Side-chain replacements in a minibinder against a glyoxalase-family protein

The surface covered by this binder combined parts of two helices, several strands and the neighbouring loops, and it offered charged side chains alongside small and nonpolar ones. It belonged to a Glyoxalase/Bleomycin resistance protein/Dioxygenase superfamily protein from Actinomycetes, whose sequence here may represent a single domain. The binder was a helical miniprotein of 74 residues. Nothing was measured at the bench; every structure and outcome came from a prediction model.

Target sequence: MPGFHHVEVWVEDLAVARVEWGWLLTELGFERTGQWAQGETWSTHDGPYLTLTTSPNLSRREHDRSAPGVNHLAFLGGSRAQVDAVMAAASVHGWRPLYHERYPFAGGPSHYAGWLENSAGFKAEIVADED

Starting binder sequence: MSMAAFFASEGMTEAEGREEYREAHVRTLRRRMERLAASGDFDELGEIDADDYAANLTEEDLEELRALQRRLLR

Predicted structure:
């Protein structure tokens, strides 16, 4: 069965990343299942896991989602109401809404989603997939 | 989960956790603004709104970030 096994997100500063990503991943149904000095792992029950790490192999310190590579990560957000709740709470947890004037259809008329940017410039998309 | 509940799971008081996050948050935003200016990405730099982060920063932090942004966009 195809799918992601896991994703690694390399971050400059785990203190800020664990607060911002930890909140978002918790709201999306992940649980922290591992933690060590340079990182932590967030897992779903039967799906992929995500690792946050301050890897010693970082080639530069700041994330640039406009460089070749990964522009953003899109997550399954549950119902439209659950997506709305995440989007409404996000700024208190370091995630500013993007494209808000077009919310929730910034990605198209059949695509109910919210888009967020954290303090380090990572972009996350939260897609309704249950209604 | 609230920030308070998250910090408790880390073994911190809410005050300790919020201060550590505030310091890291300011540091991260500052570095990002400086990188955007150095790379010439002034449209993205100009779209950063310090008020979006007000819940977690002091008014002094916000004024410092706004002043930095103005200087970098000069």
């Amino acid at each position: 069965m195809p799918g992601f096994h896991h994703v690694e997100v390399w971050v400059e500063d785990l203190a800020v990343a664990r607060v911002e990503w930890g909140w978002l991943l918790t709201e999306l149904g992940f649980e922290r299942t591992g933690q060590w000095a340079q990182g932590e792992t967030w897992s779903t029950h039967d799906g992929p896991y995500l690792t946050l790490t301050t890897s010693p192999n970082l080639s530069r310190r700041e994330h640039d989602r406009s460089a070749p590579g990964v522009n953003h990560l899109a997550f399954l957000g549950g119902s439209r109401a659950q997506v709305d709740a995440v989007m409404a709470a996000a700024s208190v947890h370091g995630w500013r809404p993007l494209y808000h004037e077009r919310y929730p259809f910034a990605g198209g008329p059949s695509h109910y989603a919210g888009w967020l940017e954290n303090s380090a410039g990572f972009k996350a998309e939260i897609v309704a997939d249950e209604d | 989960m609230s920030m308070a509940a998250f910090f408790a799971s880390e073994g911190m008081t809410e005050a300790e956790g919020r201060e550590e996050y505030r310091e890291a948050h300011v540091r991260t935003l500052r570095r990002r603004m400086e990188r955007l200016a150095a790379s010439g990405d002034f449209d993205e730099l100009g779209e950063i709104d310090a008020d979006d982060y007000a819940a977690n920063l002091t008014e002094e932090d916000l004024e410092e970030l706004r002043a930095l942004q103005r200087r970098l966009l000069r």

On the target, A15, V16, R18, V19 and E20 lay in one helix and V92 and H93 in another. Strands carried R32, Q35, E40, R96, E117, N118 and G121, while loops supplied E12, D13, R61 through S66, G94, S119 and A120. Each trial made a replacement in the parent sequence, meaning the best design up to that point, and was compared with it.

Trial 1 made the replacement H25->M in the binder's second helix, and predicted affinity rose sharply. With histidine there, the model had been unable to place the binder on the target with confidence. With methionine it found a placement, in which the new side chain rested against target S119. A flexible, unbranched side chain may have fitted beside this loop more easily than a rigid imidazole ring, although that single contact hardly explained so large a change. M25 was carried forward.

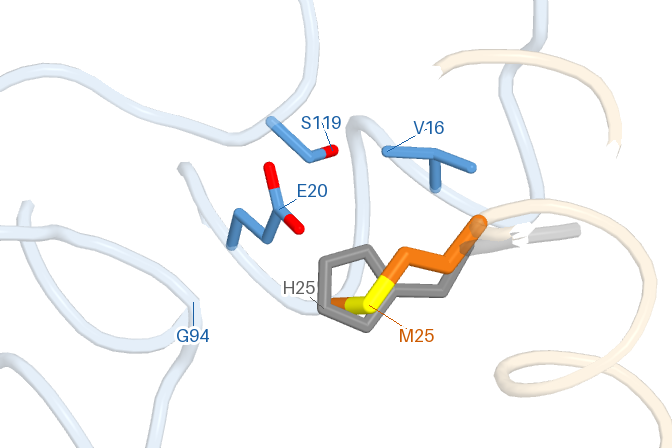
H25->M is shown with target V16, E20, G94 and S119; in the close-ups the old side chain is gray, the new one orange and the target's residues blue. Only one of the repeated predictions is pictured each time, with dashes for its possible hydrogen bonds; a bond that most other predictions lack is treated as absent in the text.

In trial 2, R32->N, farther along the same helix, was predicted to be strongly deleterious. The binder's arginine had formed a salt bridge with target E117, hydrogen-bonded to the backbone of S119 and lain against A120 and G121, despite the nearby positive charges of target R65 and R96. Asparagine only grazed S119, A120 and G121, and a new contact between binder A24 and target V16 did not make up the difference. The side chain was probably too short to reach its polar partners. The parent sequence was kept.

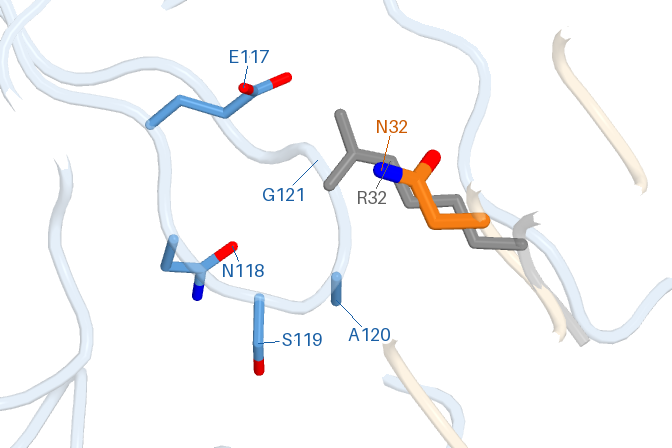
R32->N is shown with target E117, N118, S119, A120 and G121.

Trial 3 tested A55->Y in a binder loop, which was predicted to be neutral. Alanine and tyrosine both touched target V92, so the much larger ring found no additional partner. Elsewhere, binder R35 lost its packing and salt bridge with target D64. The position appeared to have room for bulk without rewarding it, and alanine stayed.

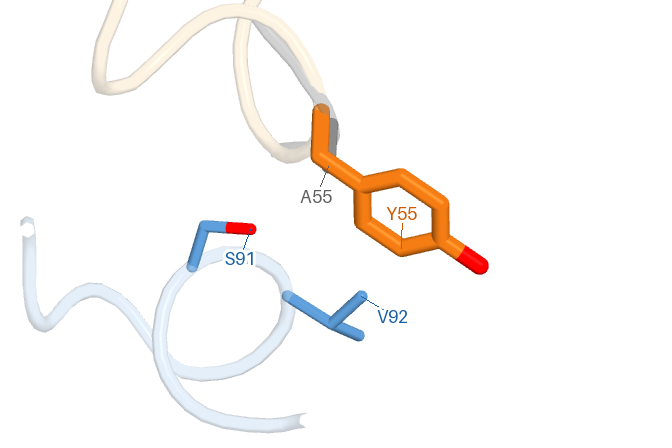
A55->Y appears beside target S91 and V92.

With M1->L in trial 4, at the binder's amino terminus, predicted affinity was essentially unchanged. Both residues hydrogen-bonded to target E27 through their own backbone, an interaction that needs no particular side chain. Leucine added a contact with target T26, but this brought no evident benefit and the replacement was not retained.

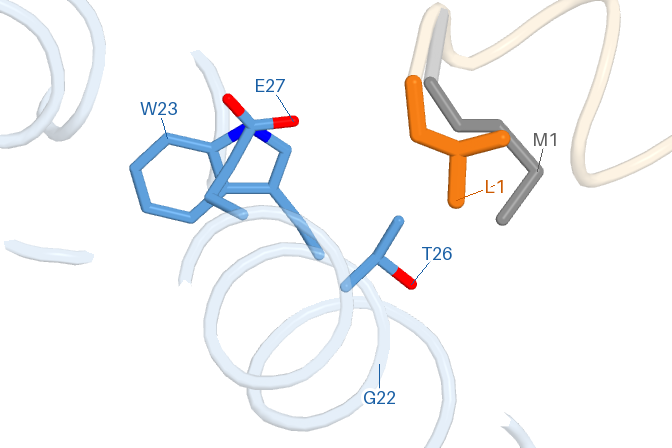
M1->L is drawn with target G22, W23, T26 and E27.

Trial 5 introduced Y21->R in the second helix, and by the model the design was far less likely to bind. The tyrosine had lain across target V16, V19 and E20 and made a hydrogen bond to E20. With arginine, no reliable binding arrangement emerged. Arginine might seem a natural partner for that glutamate, but it probably could not substitute for a broad aromatic face against the valines. Y21 remained.

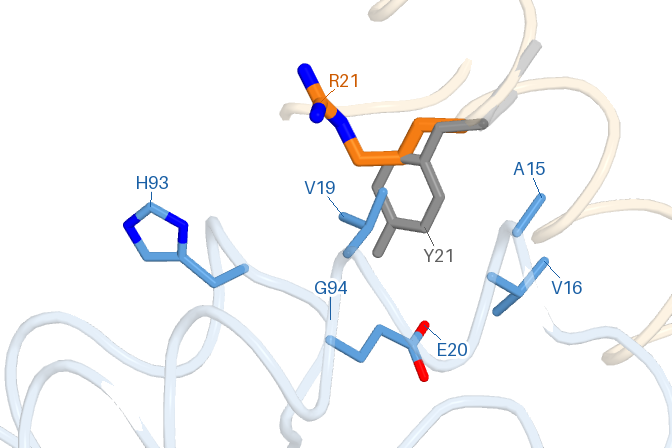
Y21->R is shown among target A15, V16, V19, E20, H93 and G94.

The replacement in trial 6, L29->M, was predicted to be harmless. Either hydrophobic side chain of this second-helix position leaned on target S119. Around it, binder Y53 gained a contact with target R96 and hydrogen bonds to E117 and the backbone of N118. Meanwhile binder E10 lost its salt bridge to target R18, binder R31 left target E12, and binder R32 lost its hydrogen bond to the S119 backbone. These shifts may have offset one another, and leucine was kept.

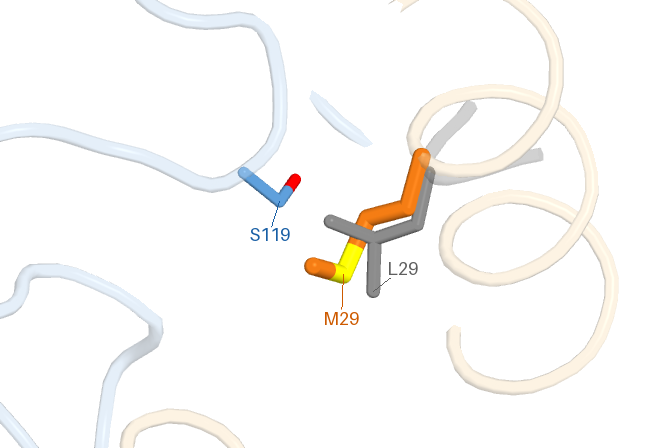
L29->M is drawn next to target S119.

Trial 7 made R32->Y, which was about level with the parent sequence by the score. Tyrosine gave up the salt bridge and the bond to the S119 backbone, but it hydrogen-bonded to target E117 and R65 and lay against E117, A120 and G121. Being neutral, it also put no positive charge near the target's arginines. Elsewhere, binder T28 met target S119 and the backbone of binder E47 bonded to target R96, while binder D52 lost its salt bridge to R96. Set beside asparagine, this suggested that reach and a hydrogen-bonding tip mattered more than charge. Arginine stayed in the parent sequence.

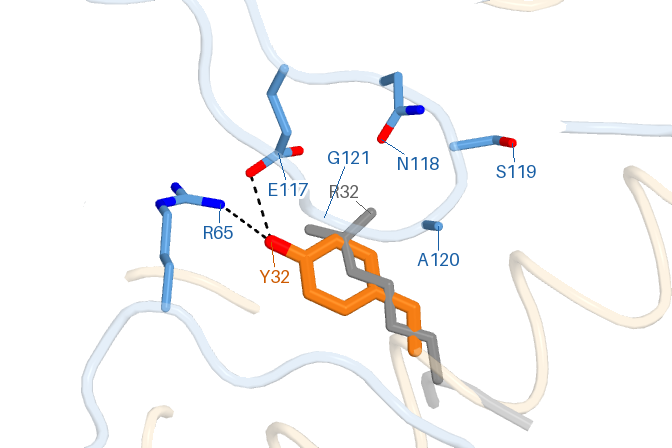
R32->Y is shown with target R65, E117, N118, S119, A120 and G121.

In trial 8, R32->I made predicted affinity fall steeply. The arginine's links to target E117 and the S119 loop gave way to a complex that the model could not settle with confidence. Isoleucine is short, branched and unable to hydrogen-bond through its side chain, so it plausibly lacked what arginine and tyrosine shared. It was discarded.

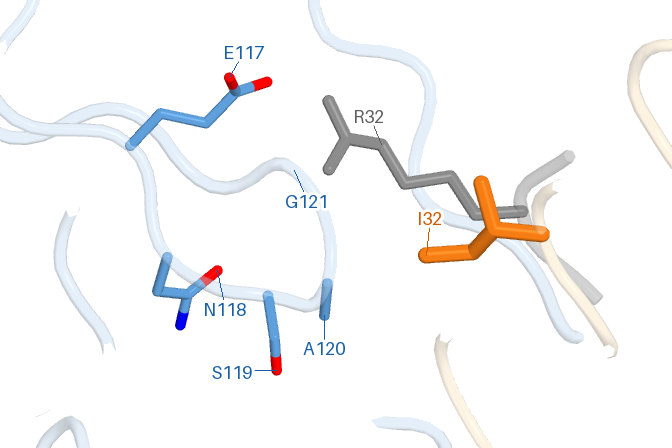
R32->I appears with target E117, N118, S119, A120 and G121.

Trial 9 placed Y53->W in a binder loop, and this was predicted to be beneficial. Tyrosine had touched target G94 and S119. Tryptophan kept both, extended to target R96 and N118, and hydrogen-bonded to the backbone of G94. Glycine leaves its backbone accessible, which likely suited a broad indole ring with its own hydrogen-bond donor. The gain came even though binder R31 lost its packing against target E12 and binder R32 moved off target G121. W53 joined M25 in the parent sequence.

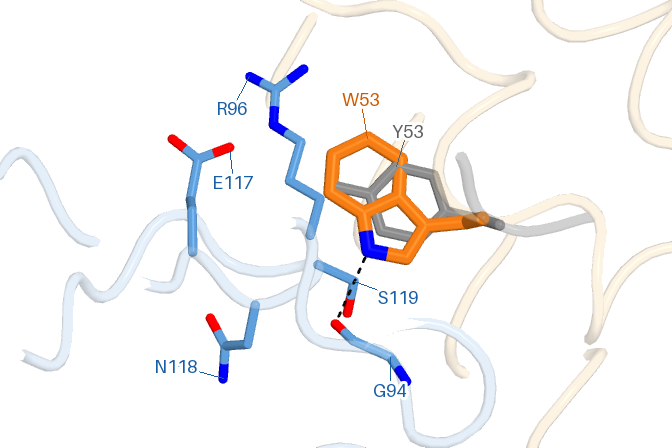
Y53->W is shown against target G94, R96, E117, N118 and S119.

Trial 10 tried Y21->E, and the result was far inferior by the score. Where tyrosine had covered target V16 and V19 and bonded to E20, glutamate left the binder without a dependable placement. It removed the ring and would have brought a negative charge near target E20. Since a positive residue had also fared badly, loss of the ring was the likelier common cause. Tyrosine was retained.

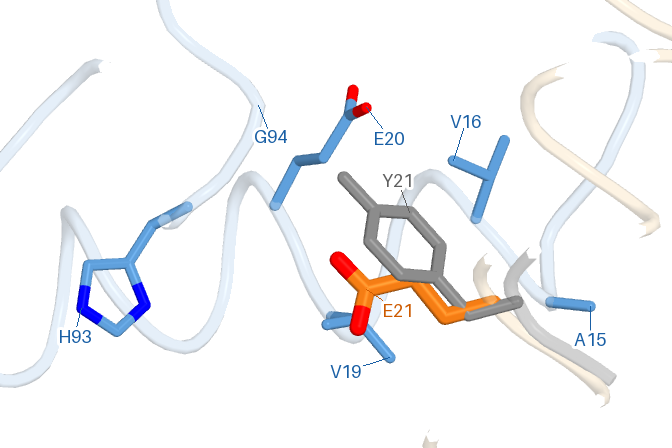
Y21->E is drawn with target A15, V16, V19, E20, H93 and G94.

In trial 11, the loop replacement D52->E was predicted to be harmful. Aspartate had both touched target R96 and formed a salt bridge with it, whereas glutamate only touched it. The extra methylene probably put the carboxylate out of position. Binder R31 regained target E12 and binder R32 was no longer close to the like charge of target R96, but neither compensated. The same bridge had disappeared without net cost in trial 7, so its value may have depended on the surrounding contacts. D52 was kept.

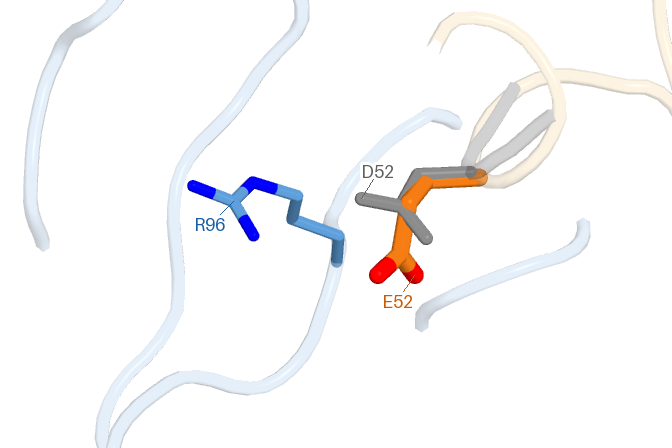
D52->E is shown beside target R96.

Trial 12 made E10->Y in the binder's first helix, giving a design more likely to bind, by the model. Glutamate had formed salt bridges with target R18 and target R32. Tyrosine instead lay against both arginines and against target Q35 and E40, with hydrogen bonds to target R32 and E40. Neighbouring binder S9 also bonded to target R32 through both backbone and side chain, while binder M1 lost its bond to target E27. An aromatic ring can rest along arginine side chains while its hydroxyl serves polar partners, and here that apparently outweighed charge pairing. Y10 was added to the parent sequence.

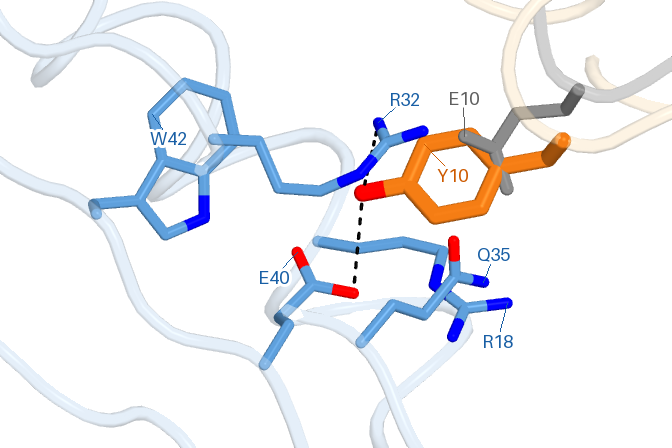
E10->Y appears with target R18, R32, Q35, E40 and W42.

After Y21->Q in trial 13, predicted affinity fell a long way. Glutamine held on to target V19 but lost V16 and E20, including the hydrogen bond. Binder M25 also left target S119, and binder R35 lost its bond to the backbone of target H63. New contacts of binder A24 with target V16 and binder T28 with target S119 did not repair this. A neutral polar residue thus joined the charged ones in pointing to a need for the tyrosine ring, and Y21 stayed.

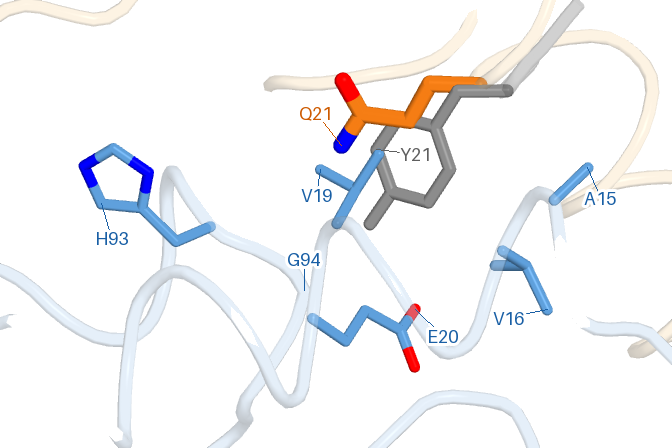
Y21->Q is shown with target A15, V16, V19, E20, H93 and G94.

Trial 14 examined M25->Q, which was predicted to be neutral. Glutamine preserved methionine's contact with target S119 and added a hydrogen bond to target E20. Elsewhere, binder N56 lost its bond to the backbone of target V92, and binder R32 was no longer close to target R96. Glutamine and methionine have similar length and flexibility, so their advantage over histidine probably lay in shape more than in hydrophobicity. Methionine remained.

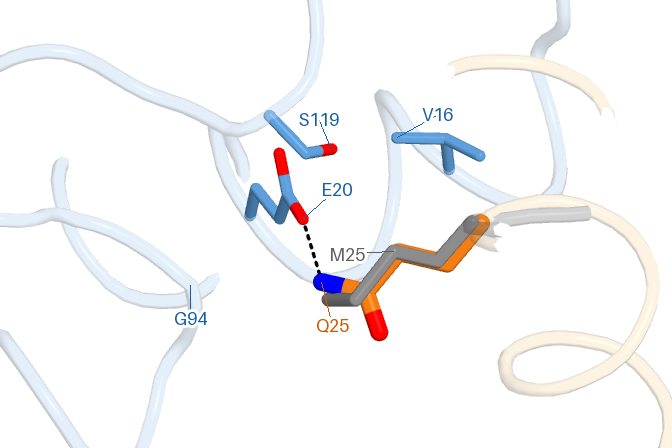
M25->Q is drawn with target V16, E20, G94 and S119.

For trial 15, M3->Q in the first helix left the design about as likely to bind, by the model. Methionine had rested on target H93, which glutamine only brushed. That contact seemed to contribute little, and the parent sequence was unchanged.

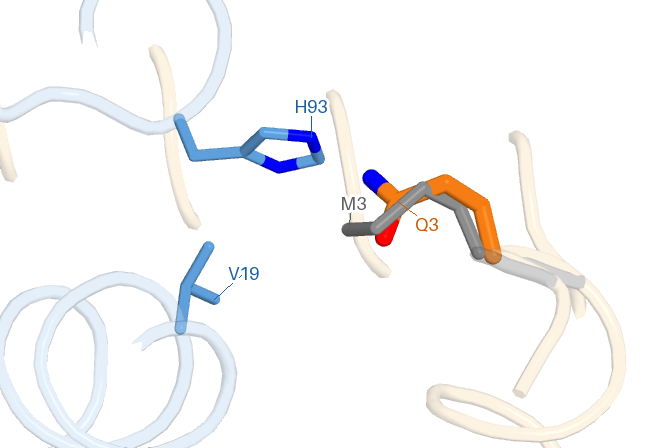
M3->Q is shown near target V19 and H93.

In trial 16, N56->H in a binder loop neither raised nor lowered predicted affinity appreciably. Histidine made the same hydrogen bond to the backbone of target V92 as asparagine, although binder A55 lost touch with V92. Both side chains can donate a hydrogen bond at a similar distance from the main chain, which may explain the tolerance. Asparagine was kept.

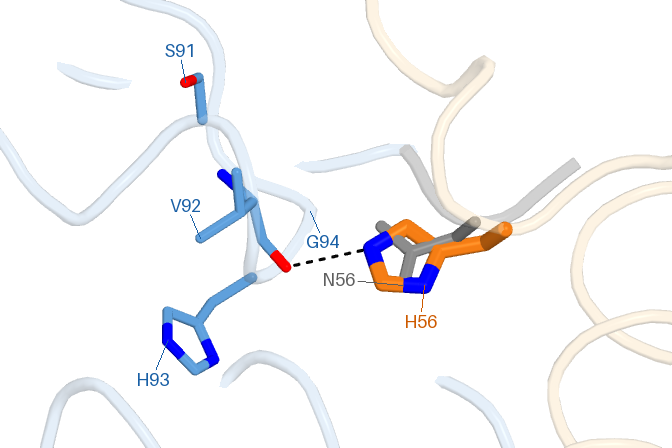
N56->H appears with target S91, V92, H93 and G94.

Trial 17 made M3->A, which was predicted to be harmless. Methionine's contact with target H93 vanished, and alanine had no consistent partner on the target. Together with the glutamine result, this suggested that the side chain was dispensable for the modelled interface. With nothing gained, M3 stayed.

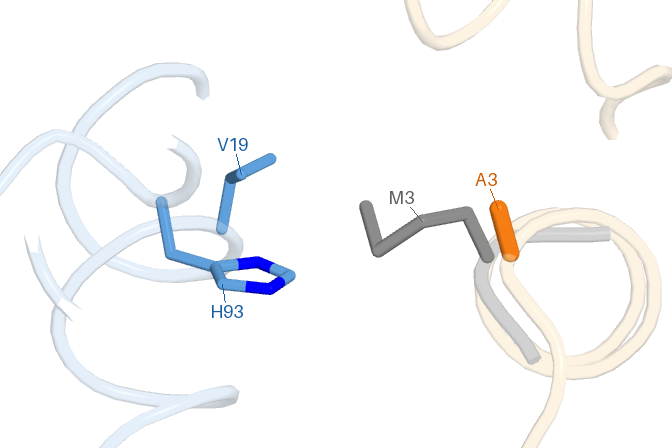
M3->A is drawn near target V19 and H93.

The replacement in trial 18, Y10->Q, was inferior by the score. In place of tyrosine's spread across target R18, R32, Q35 and E40, glutamine offered only a hydrogen bond to Q35. The backbone of binder S9 also lost its bond to target R32. Since both glutamate and glutamine ranked below tyrosine, the ring and its hydroxyl, more than simple removal of a negative charge, seemed responsible for the benefit. Y10 was retained.

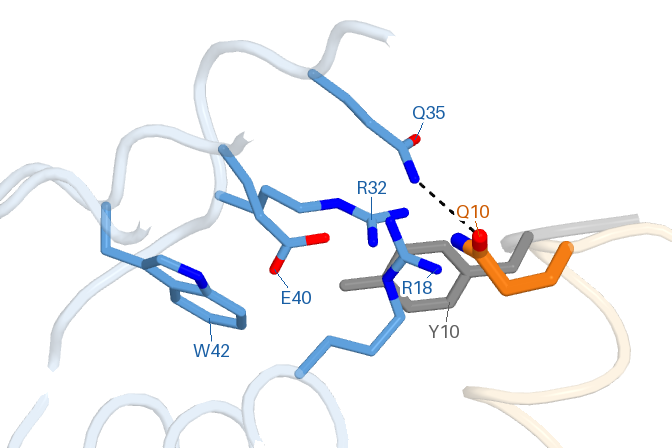
Y10->Q is shown with target R18, R32, Q35, E40 and W42.

Trial 19 tested R35->S in the second helix, and predicted affinity held about steady. Arginine had lain against target E62 and D64, with a salt bridge to D64 and a hydrogen bond to the backbone of H63. Serine touched and hydrogen-bonded to E62 alone. Binder A24 gained target V16, binder R31 came against target R61, and binder R32 was no longer near the charge of target R96. As in trial 3, the D64 bridge was lost at no evident cost, perhaps because charge pairs on a loop compete with water. R35 was kept.

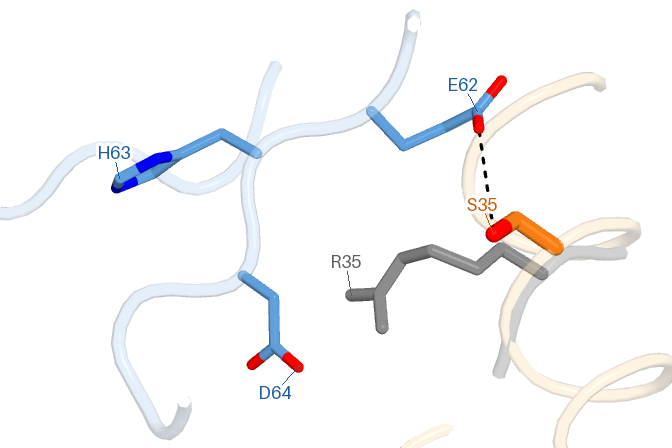
R35->S appears beside target E62, H63 and D64.

The best design overall was the one from trial 12, carrying H25->M + Y53->W + E10->Y. It was far superior to the start by the score, and its predicted interface was confident.

Final binder sequence: MSMAAFFASYGMTEAEGREEYREAMVRTLRRRMERLAASGDFDELGEIDADDWAANLTEEDLEELRALQRRLLR

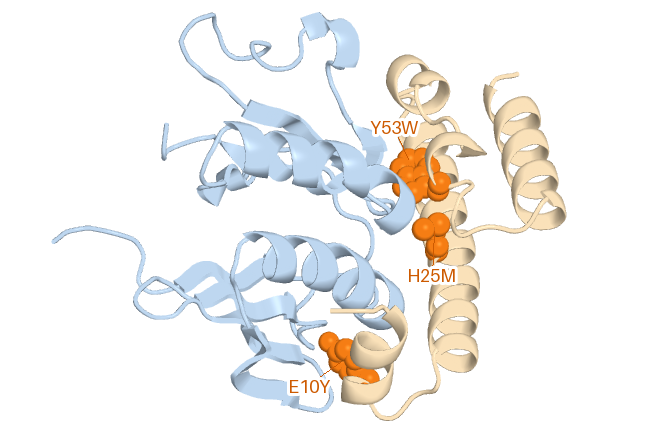
The whole final complex is shown with the target pale blue, the binder pale orange and the side chains that differ from the start as orange spheres.

The predictions favored a binder anchored by aromatic side chains at separate patches. Binder position 21 called for tyrosine over target V16, V19 and E20. Position 10 did best with tyrosine among target R18, R32, Q35 and E40, and position 53 with tryptophan beside target G94, R96, N118 and S119. Around target E117 and the S119 loop, binder position 32 needed a long side chain with a hydrogen-bonding tip, either arginine or tyrosine, and position 25 suited flexible methionine or glutamine. Aspartate at position 52 was the preferred partner for target R96. Positions 1, 3, 29, 35, 55 and 56 tolerated the replacements tried. The choices to avoid, by the model, were arginine, glutamate or glutamine at 21, asparagine or isoleucine at 32, histidine at 25, glutamate at 52, and glutamate or glutamine at 10.